# Side-chain replacements in a minibinder against a tellurite resistance protein B-like protein

The starting design was a 70-residue minibinder that rested its first and third helices against a mostly helical surface of its target, a tellurite resistance protein B-like protein from Flavobacteriaceae.

Target sequence, possibly one domain of the protein: MSIVDLYESSKHRNNVAHFSAIVNIAMVDGDLNENEEALINRFARKLDITEAEYEDIVENSKKYPVVPQAQTDDRLERLLDLFKIIYSDHEIDEPELKLVLKYAIQLGFSQERAEEIIKKTTKIFSGKIDLDQYKLILNIL

Starting binder sequence: SMSPAERERRAYLQRAAQAISVAIDVVPDEGYRDLKREFKAELARLRASPDISKEKLGRFFRRFLIAILD

Co-folded model of the target and the binder:
């Protein structure tokens, strides 16, 4: 196994952990409805989740529990990784926003703090930044 | 002389740095004036550096975002 393979494996493992956390949160109230399933499918494509991983994670949603982060900077880094993925489609809709809020709370943010962070981040990425600049920033992150 | 590929890479990084500059400007001055000034000065130094890279710009902007979200 090459150093490149180890790096790609580690990056993909983080993506799988993100996706599993998202699915776990979406399924907290039971089975996925049609809108939730469409949302989960968008995340799976953005995170490069394989069909086998998708089926395993959805069927065994508690296999990858969300682990709270002790340090604020670690929480913010994880949340920014998620925002990079979510904002890759230019906009975030109301269902995505609700799921991101639940994810931030699972990372260890208070609800008030998570809402503040989401508001500030949305303002930065949807403000005076045009689409080409927005794509450049996401590609750098 | 610089290759076409190297010239294109440098142009890309300058466009990315400019987009970051605009993103910093979107943040209101209230409460952030000194922070924005410091990060804009650092960005100017990165843009002038022959060692500018995608990785350095990414780390720079992540540091900025963390600082304003705290």
């Amino acid at each position: 196994m090459s150093i490149v393979d180890l790096y790609e494996s580690s990056k993909h493992r983080n993506n799988v952990a993100h996706f599993s956390a998202i699915v776990n949160i979406a399924m907290v109230d039971g089975d996925l409805n049609e809108n939730e399933e469409a949302l989960i499918n968008r995340f799976a494509r953005k995170l490069d989740i394989t069909e086998a991983e998708y089926e395993d994670i959805v069927e065994n949603s508690k296999k990858y529990p969300v682990v709270p982060q002790a340090q604020t900077d670690d929480r913010l880094e994880r949340l920014l990784d998620l925002f990079k993925i979510i904002y890759s489609d230019h906009e975030i809709d109301e269902p995505e926003l609700k799921l991101v809020l639940k994810y931030a709370i699972q990372l260890g943010f208070s609800q008030e703090r998570a809402e503040e962070i989401i508001k500030k981040t949305t303002k930065i990425f949807s403000g005076k930044i045009d689409l080409d600049q927005y794509k450049l920033i996401l590609n750098i992150l | 002389s610089m290759s076409p590929a190297e010239r294109e890479r440098r142009a890309y990084l300058q466009r990315a740095a400019q987009a970051i500059s605009v993103a910093i400007d979107v943040v209101p001055d209230e409460g952030y004036r000194d922070l924005k000034r410091e990060f804009k000065a650092e960005l100017a130094r990165l843009r002038a550096s022959p060692d500018i890279s995608k990785e350095k710009l990414g780390r720079f902007f992540r540091r900025f975002l963390i600082a304003i979200l705290d």

On binder helix 1, Y12 and A19 lay against target L136, and V26 reached target loop residue K128. On helix 3, F61, L65, I66 and L69 covered a nonpolar stretch that included target L76, L80, I117 and I137, while binder R62 formed salt bridges with target E77 and D81. However reasonable they seem, all structures and binding effects here were computed, not measured. Each trial modified the reference, meaning the best design up to that point, and was compared with it.

## Trial 1: D70N

Predicted affinity rose with D70N, at the binder's C-terminus. The aspartate had only grazed target R113, whereas the asparagine hydrogen-bonded to target D73. Removing a negative charge near that acidic residue probably helped, and this variant became the reference.

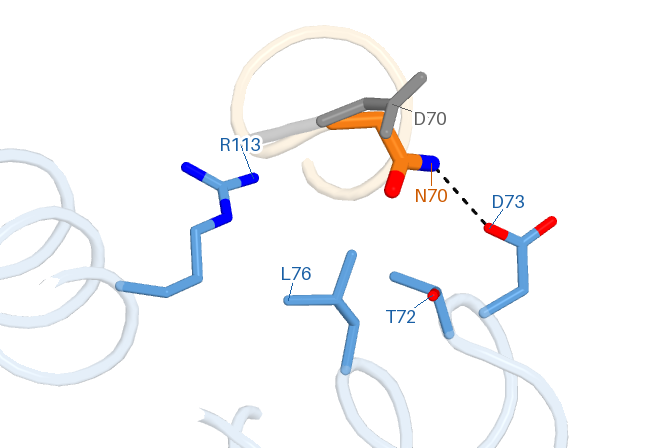
D70N, with the old side chain in gray, the new one in orange, and target T72, D73, L76 and R113 in blue. The close-ups each come from a single predicted structure, whose polar contacts are dashed; the text counts only contacts that most of the models share.

## Trial 2: K54H and N70G

Together, K54H and N70G left computed binding about level, and neither was kept. On helix 3, H54 preserved the lysine's packing against target I140 and hydrogen-bonded to the backbone of target N139. Glycine gave up the bond to target D73, suggesting that it was dispensable or that the histidine compensated.

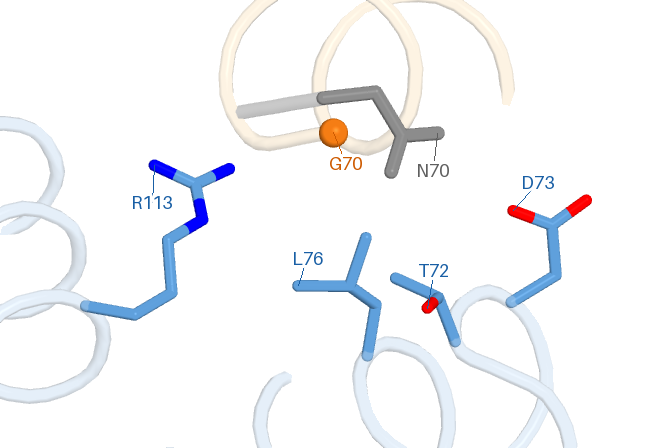
N70G beside target D73, L76 and R113.

## Trial 3: N70S

N70S alone made little difference to predicted affinity, so N70 stayed. Serine lost the hydrogen bond to target D73 and merely brushed target R113. The earlier gain therefore seemed to owe more to removing the aspartate than to forming that bond.

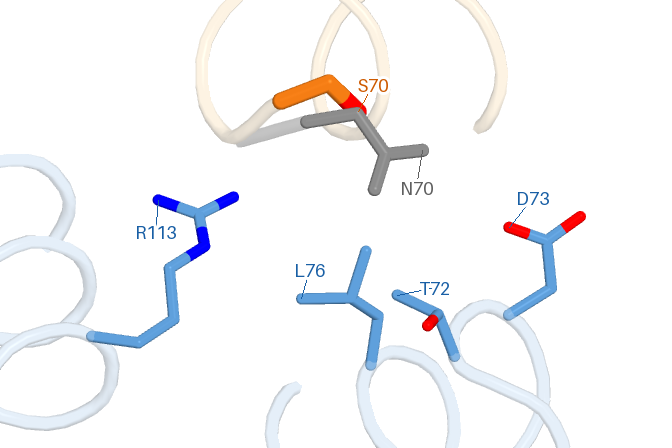
N70S with target D73, L76 and R113.

## Trial 4: V22K and N70Q

Computed binding held roughly steady with V22K and N70Q. On helix 1, K22 packed against target Q133, which valine had scarcely reached. Q70 retained the hydrogen bond to target D73 and added one from its backbone to target R113. These extra contacts brought no evident advantage, and the reference stood.

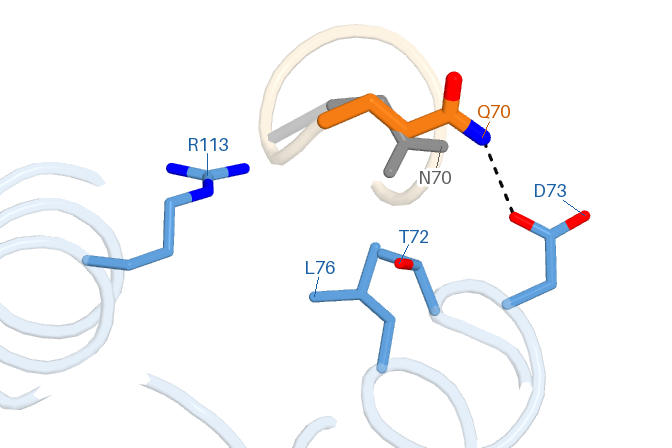
N70Q near target D73 and R113.

## Trial 5: L65F

The helix 3 replacement L65F was expected to leave affinity essentially unchanged. Leucine had packed against target L80, and phenylalanine also reached target T121 and F125. The site apparently had room for a ring without rewarding it, and L65 was retained.

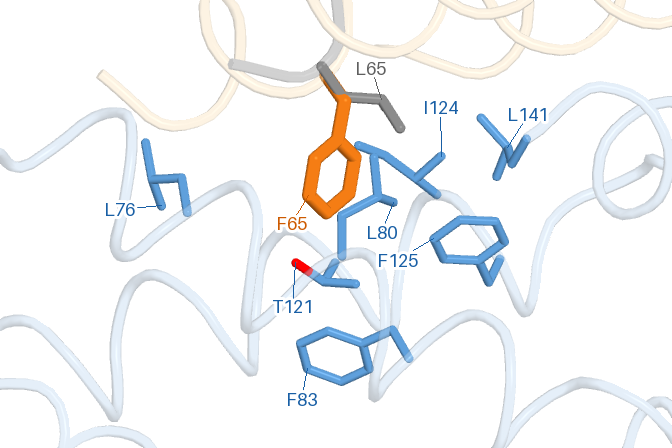
L65F among target L80, T121, I124 and F125.

## Trial 6: R15L and L69T

Predicted affinity fell when R15L was combined with L69T, and both were discarded. In the reference, binder R15 had hardly met target L136, but L69 nestled against target L76, I117 and K120. The variant could not be placed reliably, so its contacts were unknown. Shortening the well-packed leucine to a polar threonine was the likelier cause, although it was not tested alone.

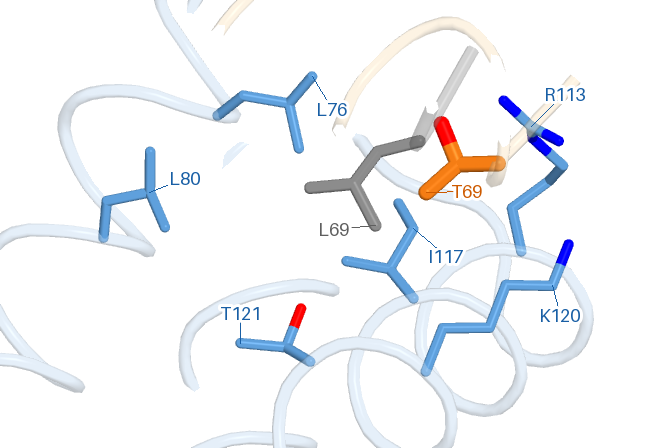
L69T with target L76, R113, I117 and K120.

## Trial 7: R15K and N70S

Pairing R15K with N70S produced no appreciable shift in computed binding. Like the arginine, K15 on helix 1 only skimmed target L136. S70 exchanged the bond to target D73 for a backbone hydrogen bond to target R113. Both positions appeared to tolerate these mild replacements, but neither was adopted.

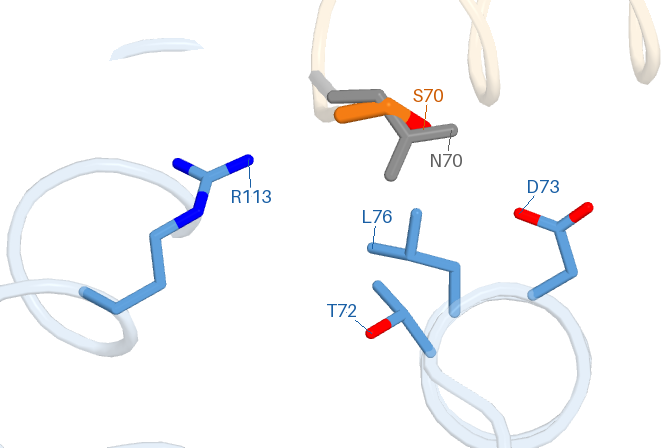
N70S alongside target T72, D73 and R113.

## Trial 8: V22H and L69E

With V22H and L69E, computed binding went down, and the reference was kept. No dependable binding arrangement emerged for the variant. Binder V22 had made only marginal contact with target Q133, so suspicion fell on putting a carboxylate where L69 had met nonpolar target L76 and I117. A contribution from H22 could not be excluded.

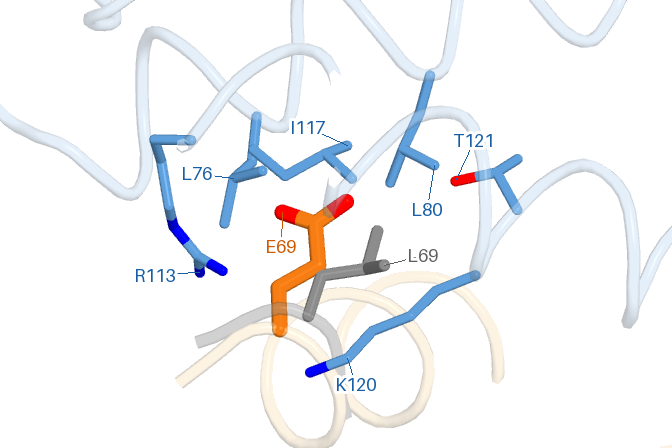
L69E, with the variant overlaid on the earlier design's pose, near target L76, I117 and K120.

## Trial 9: V26S and N70K

V26S and N70K were together expected to enhance affinity, and both entered the reference. On helix 1, V26 had packed against target I129, whereas serine hydrogen-bonded to the backbone of target K128. Nearby, binder V22 settled against target K128 and I129, and the backbone of binder D25 bonded to K128.

K70 turned the hydrogen bond with target D73 into a salt bridge and bonded through its backbone to target R113. Better engagement of the loop, charge pairing or both could explain the gain.

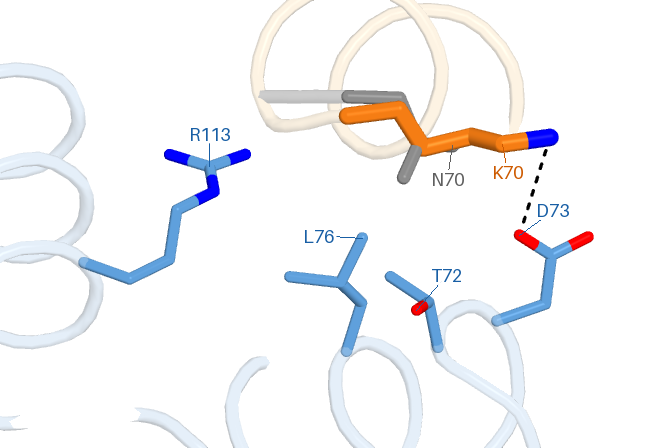
N70K beside target D73, L76 and R113.

## Trial 10: V22W and S26D

Introducing V22W and S26D made predicted affinity fall, so the pair was dropped. Tryptophan lay against target Q133 instead of K128 and I129. D26 kept the bond to the target K128 backbone and packed against target G127 and K128, but binder D25 lost its backbone bond. Added bulk or charge may have disturbed the fit along this loop.

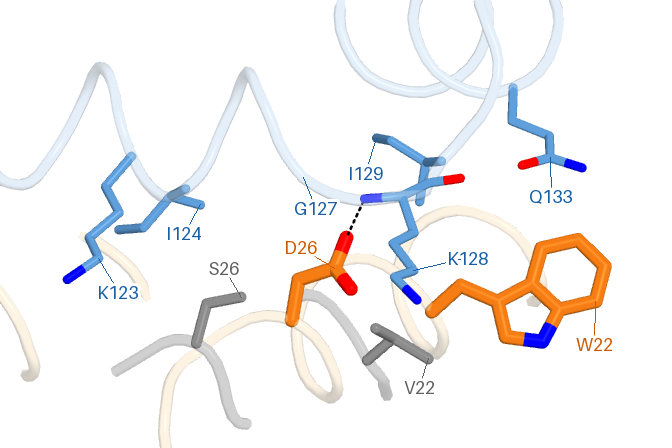
V22W and S26D with target G127, K128, I129 and Q133.

## Trial 11: R62N

Computed binding went down with R62N on helix 3. Arginine had formed salt bridges with target E77 and D81, packed against target L80 and L141, and bonded to the L141 backbone. Asparagine offered only a hydrogen bond to target K84. Losing both charge and reach probably accounted for the decline, and R62 stayed.

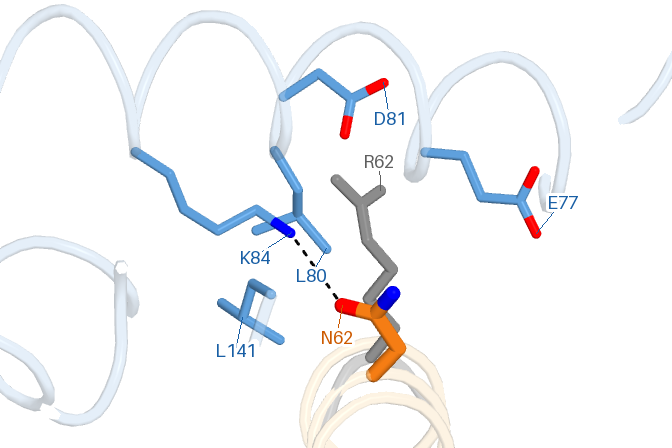
R62N among target E77, D81, K84 and L141.

## Trial 12: R62H

R62H was also expected to reduce affinity and was set aside. Histidine hydrogen-bonded to target E77 but reproduced neither the salt bridges nor the packing of arginine, and binder I66 lost contact with E77. This supported the inference that the acidic patch suited a long, positively charged side chain.

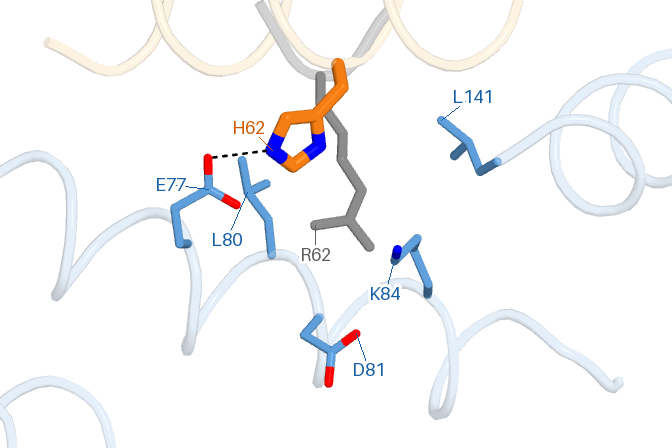
R62H with target E77, L80, D81 and L141.

## Trial 13: I66F

Predicted affinity fell with I66F on helix 3, leaving the reference as it was. Phenylalanine kept the isoleucine's contacts with target L76, E77 and L80 and added target D73. However, binder R62 lost its packing against target L141 and came near the like-charged target K84. The ring may thus have gained contact at a neighbor's expense.

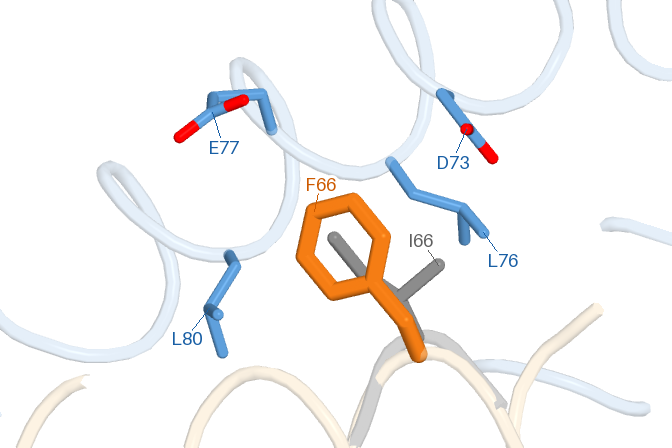
I66F against target D73, L76, E77 and L80.

## Trial 14: I66R

I66R sent computed binding down and was not retained. Arginine formed a salt bridge with target E77 and touched target D73, but gave up packing against target L76 and L80. Binder L65 also lost contact with target I124. The new charge pair apparently could not repay the lost nonpolar contact.

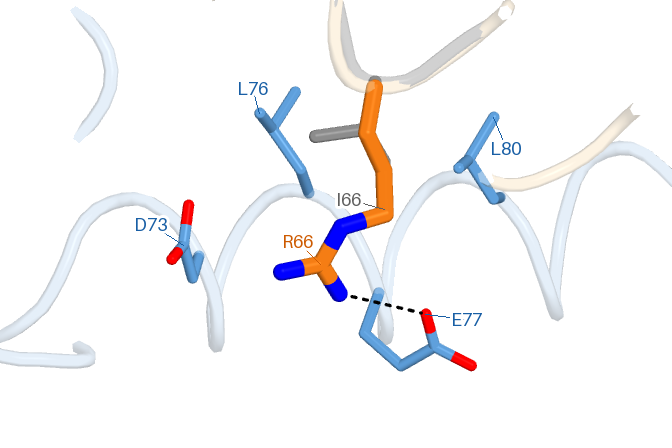
I66R near target D73, L76, E77 and L80.

## Trial 15: K54Y and L69Y

The combination of K54Y and L69Y was expected to reduce affinity, and neither was carried forward. Y54 lost the lysine's bond to the target N139 backbone and most of its contact with target I140. Y69 gained packing against target L80 and a hydrogen bond to target T121, but no longer lay against target K120. Binder D25 and L65 also lost contacts with target K128 and I124, respectively. Either tyrosine could have been responsible.

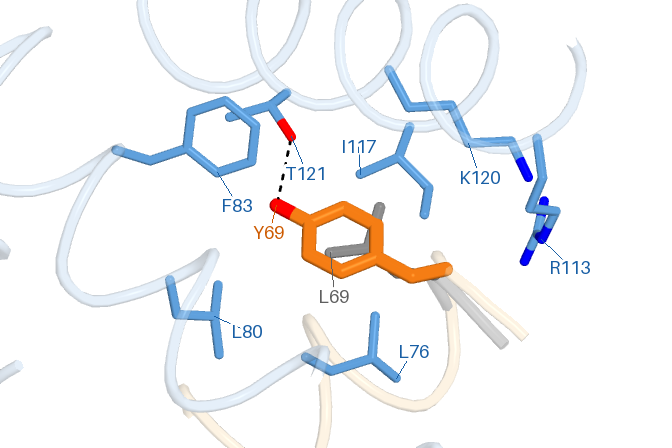
L69Y among target L76, L80, I117, K120 and T121.

## Trial 16: L65M and I68Y

Predicted affinity rose sharply with L65M and I68Y on helix 3, and this variant became the reference. Methionine packed against target L80 and I124, as leucine had. Whereas I68 had only brushed target K120 and I124, tyrosine packed against both and formed backbone-involving hydrogen bonds with K120. Elsewhere, binder A19 and V22 gained packing, while binder V27, P28 and F61 lost some. The contacts pointed toward Y68, but neither replacement was tested separately.

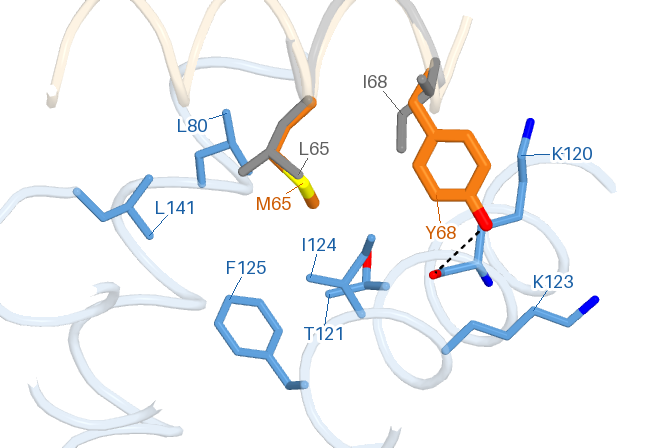
L65M and I68Y with target L80, K120, I124 and F125.

## The final design and the target's preferences

The best design came from trial 16. It carried V26S, L65M, I68Y and D70K relative to the start, and its predicted affinity was far higher, with a confidently modelled interface.

Final binder sequence: SMSPAERERRAYLQRAAQAISVAIDSVPDEGYRDLKREFKAELARLRASPDISKEKLGRFFRRFMIAYLK

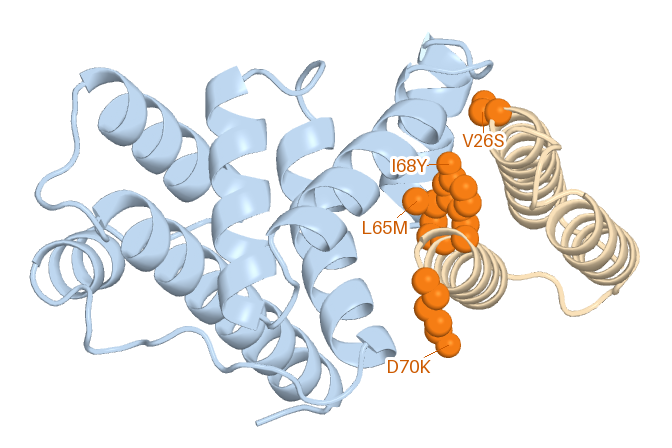
The final complex, with the target in pale blue, the binder in pale orange, and side chains differing from the start as orange spheres.

The predictions favored an interface carried by binder helix 3, with arginine at 62 facing target E77 and D81, and the aliphatic I66 and L69 covering target L76 and its neighbors. Binder position 65 accepted several nonpolar side chains, and methionine there did best in combination with tyrosine at 68, beside target K120 and I124. Binder Y12, A19 and F61 supplied further packing but were never varied.

At the edges, the predictions favored valine at binder position 22 and a small hydrogen-bonding serine at 26 along the target's K128 loop, together with lysine at 70 opposite target D73. They disfavored aspartate at 70, shorter side chains at 62, and phenylalanine or arginine at 66. Less certainly, because the evidence came from paired replacements, they also argued against threonine, glutamate or tyrosine at 69, and against tryptophan at 22 combined with aspartate at 26.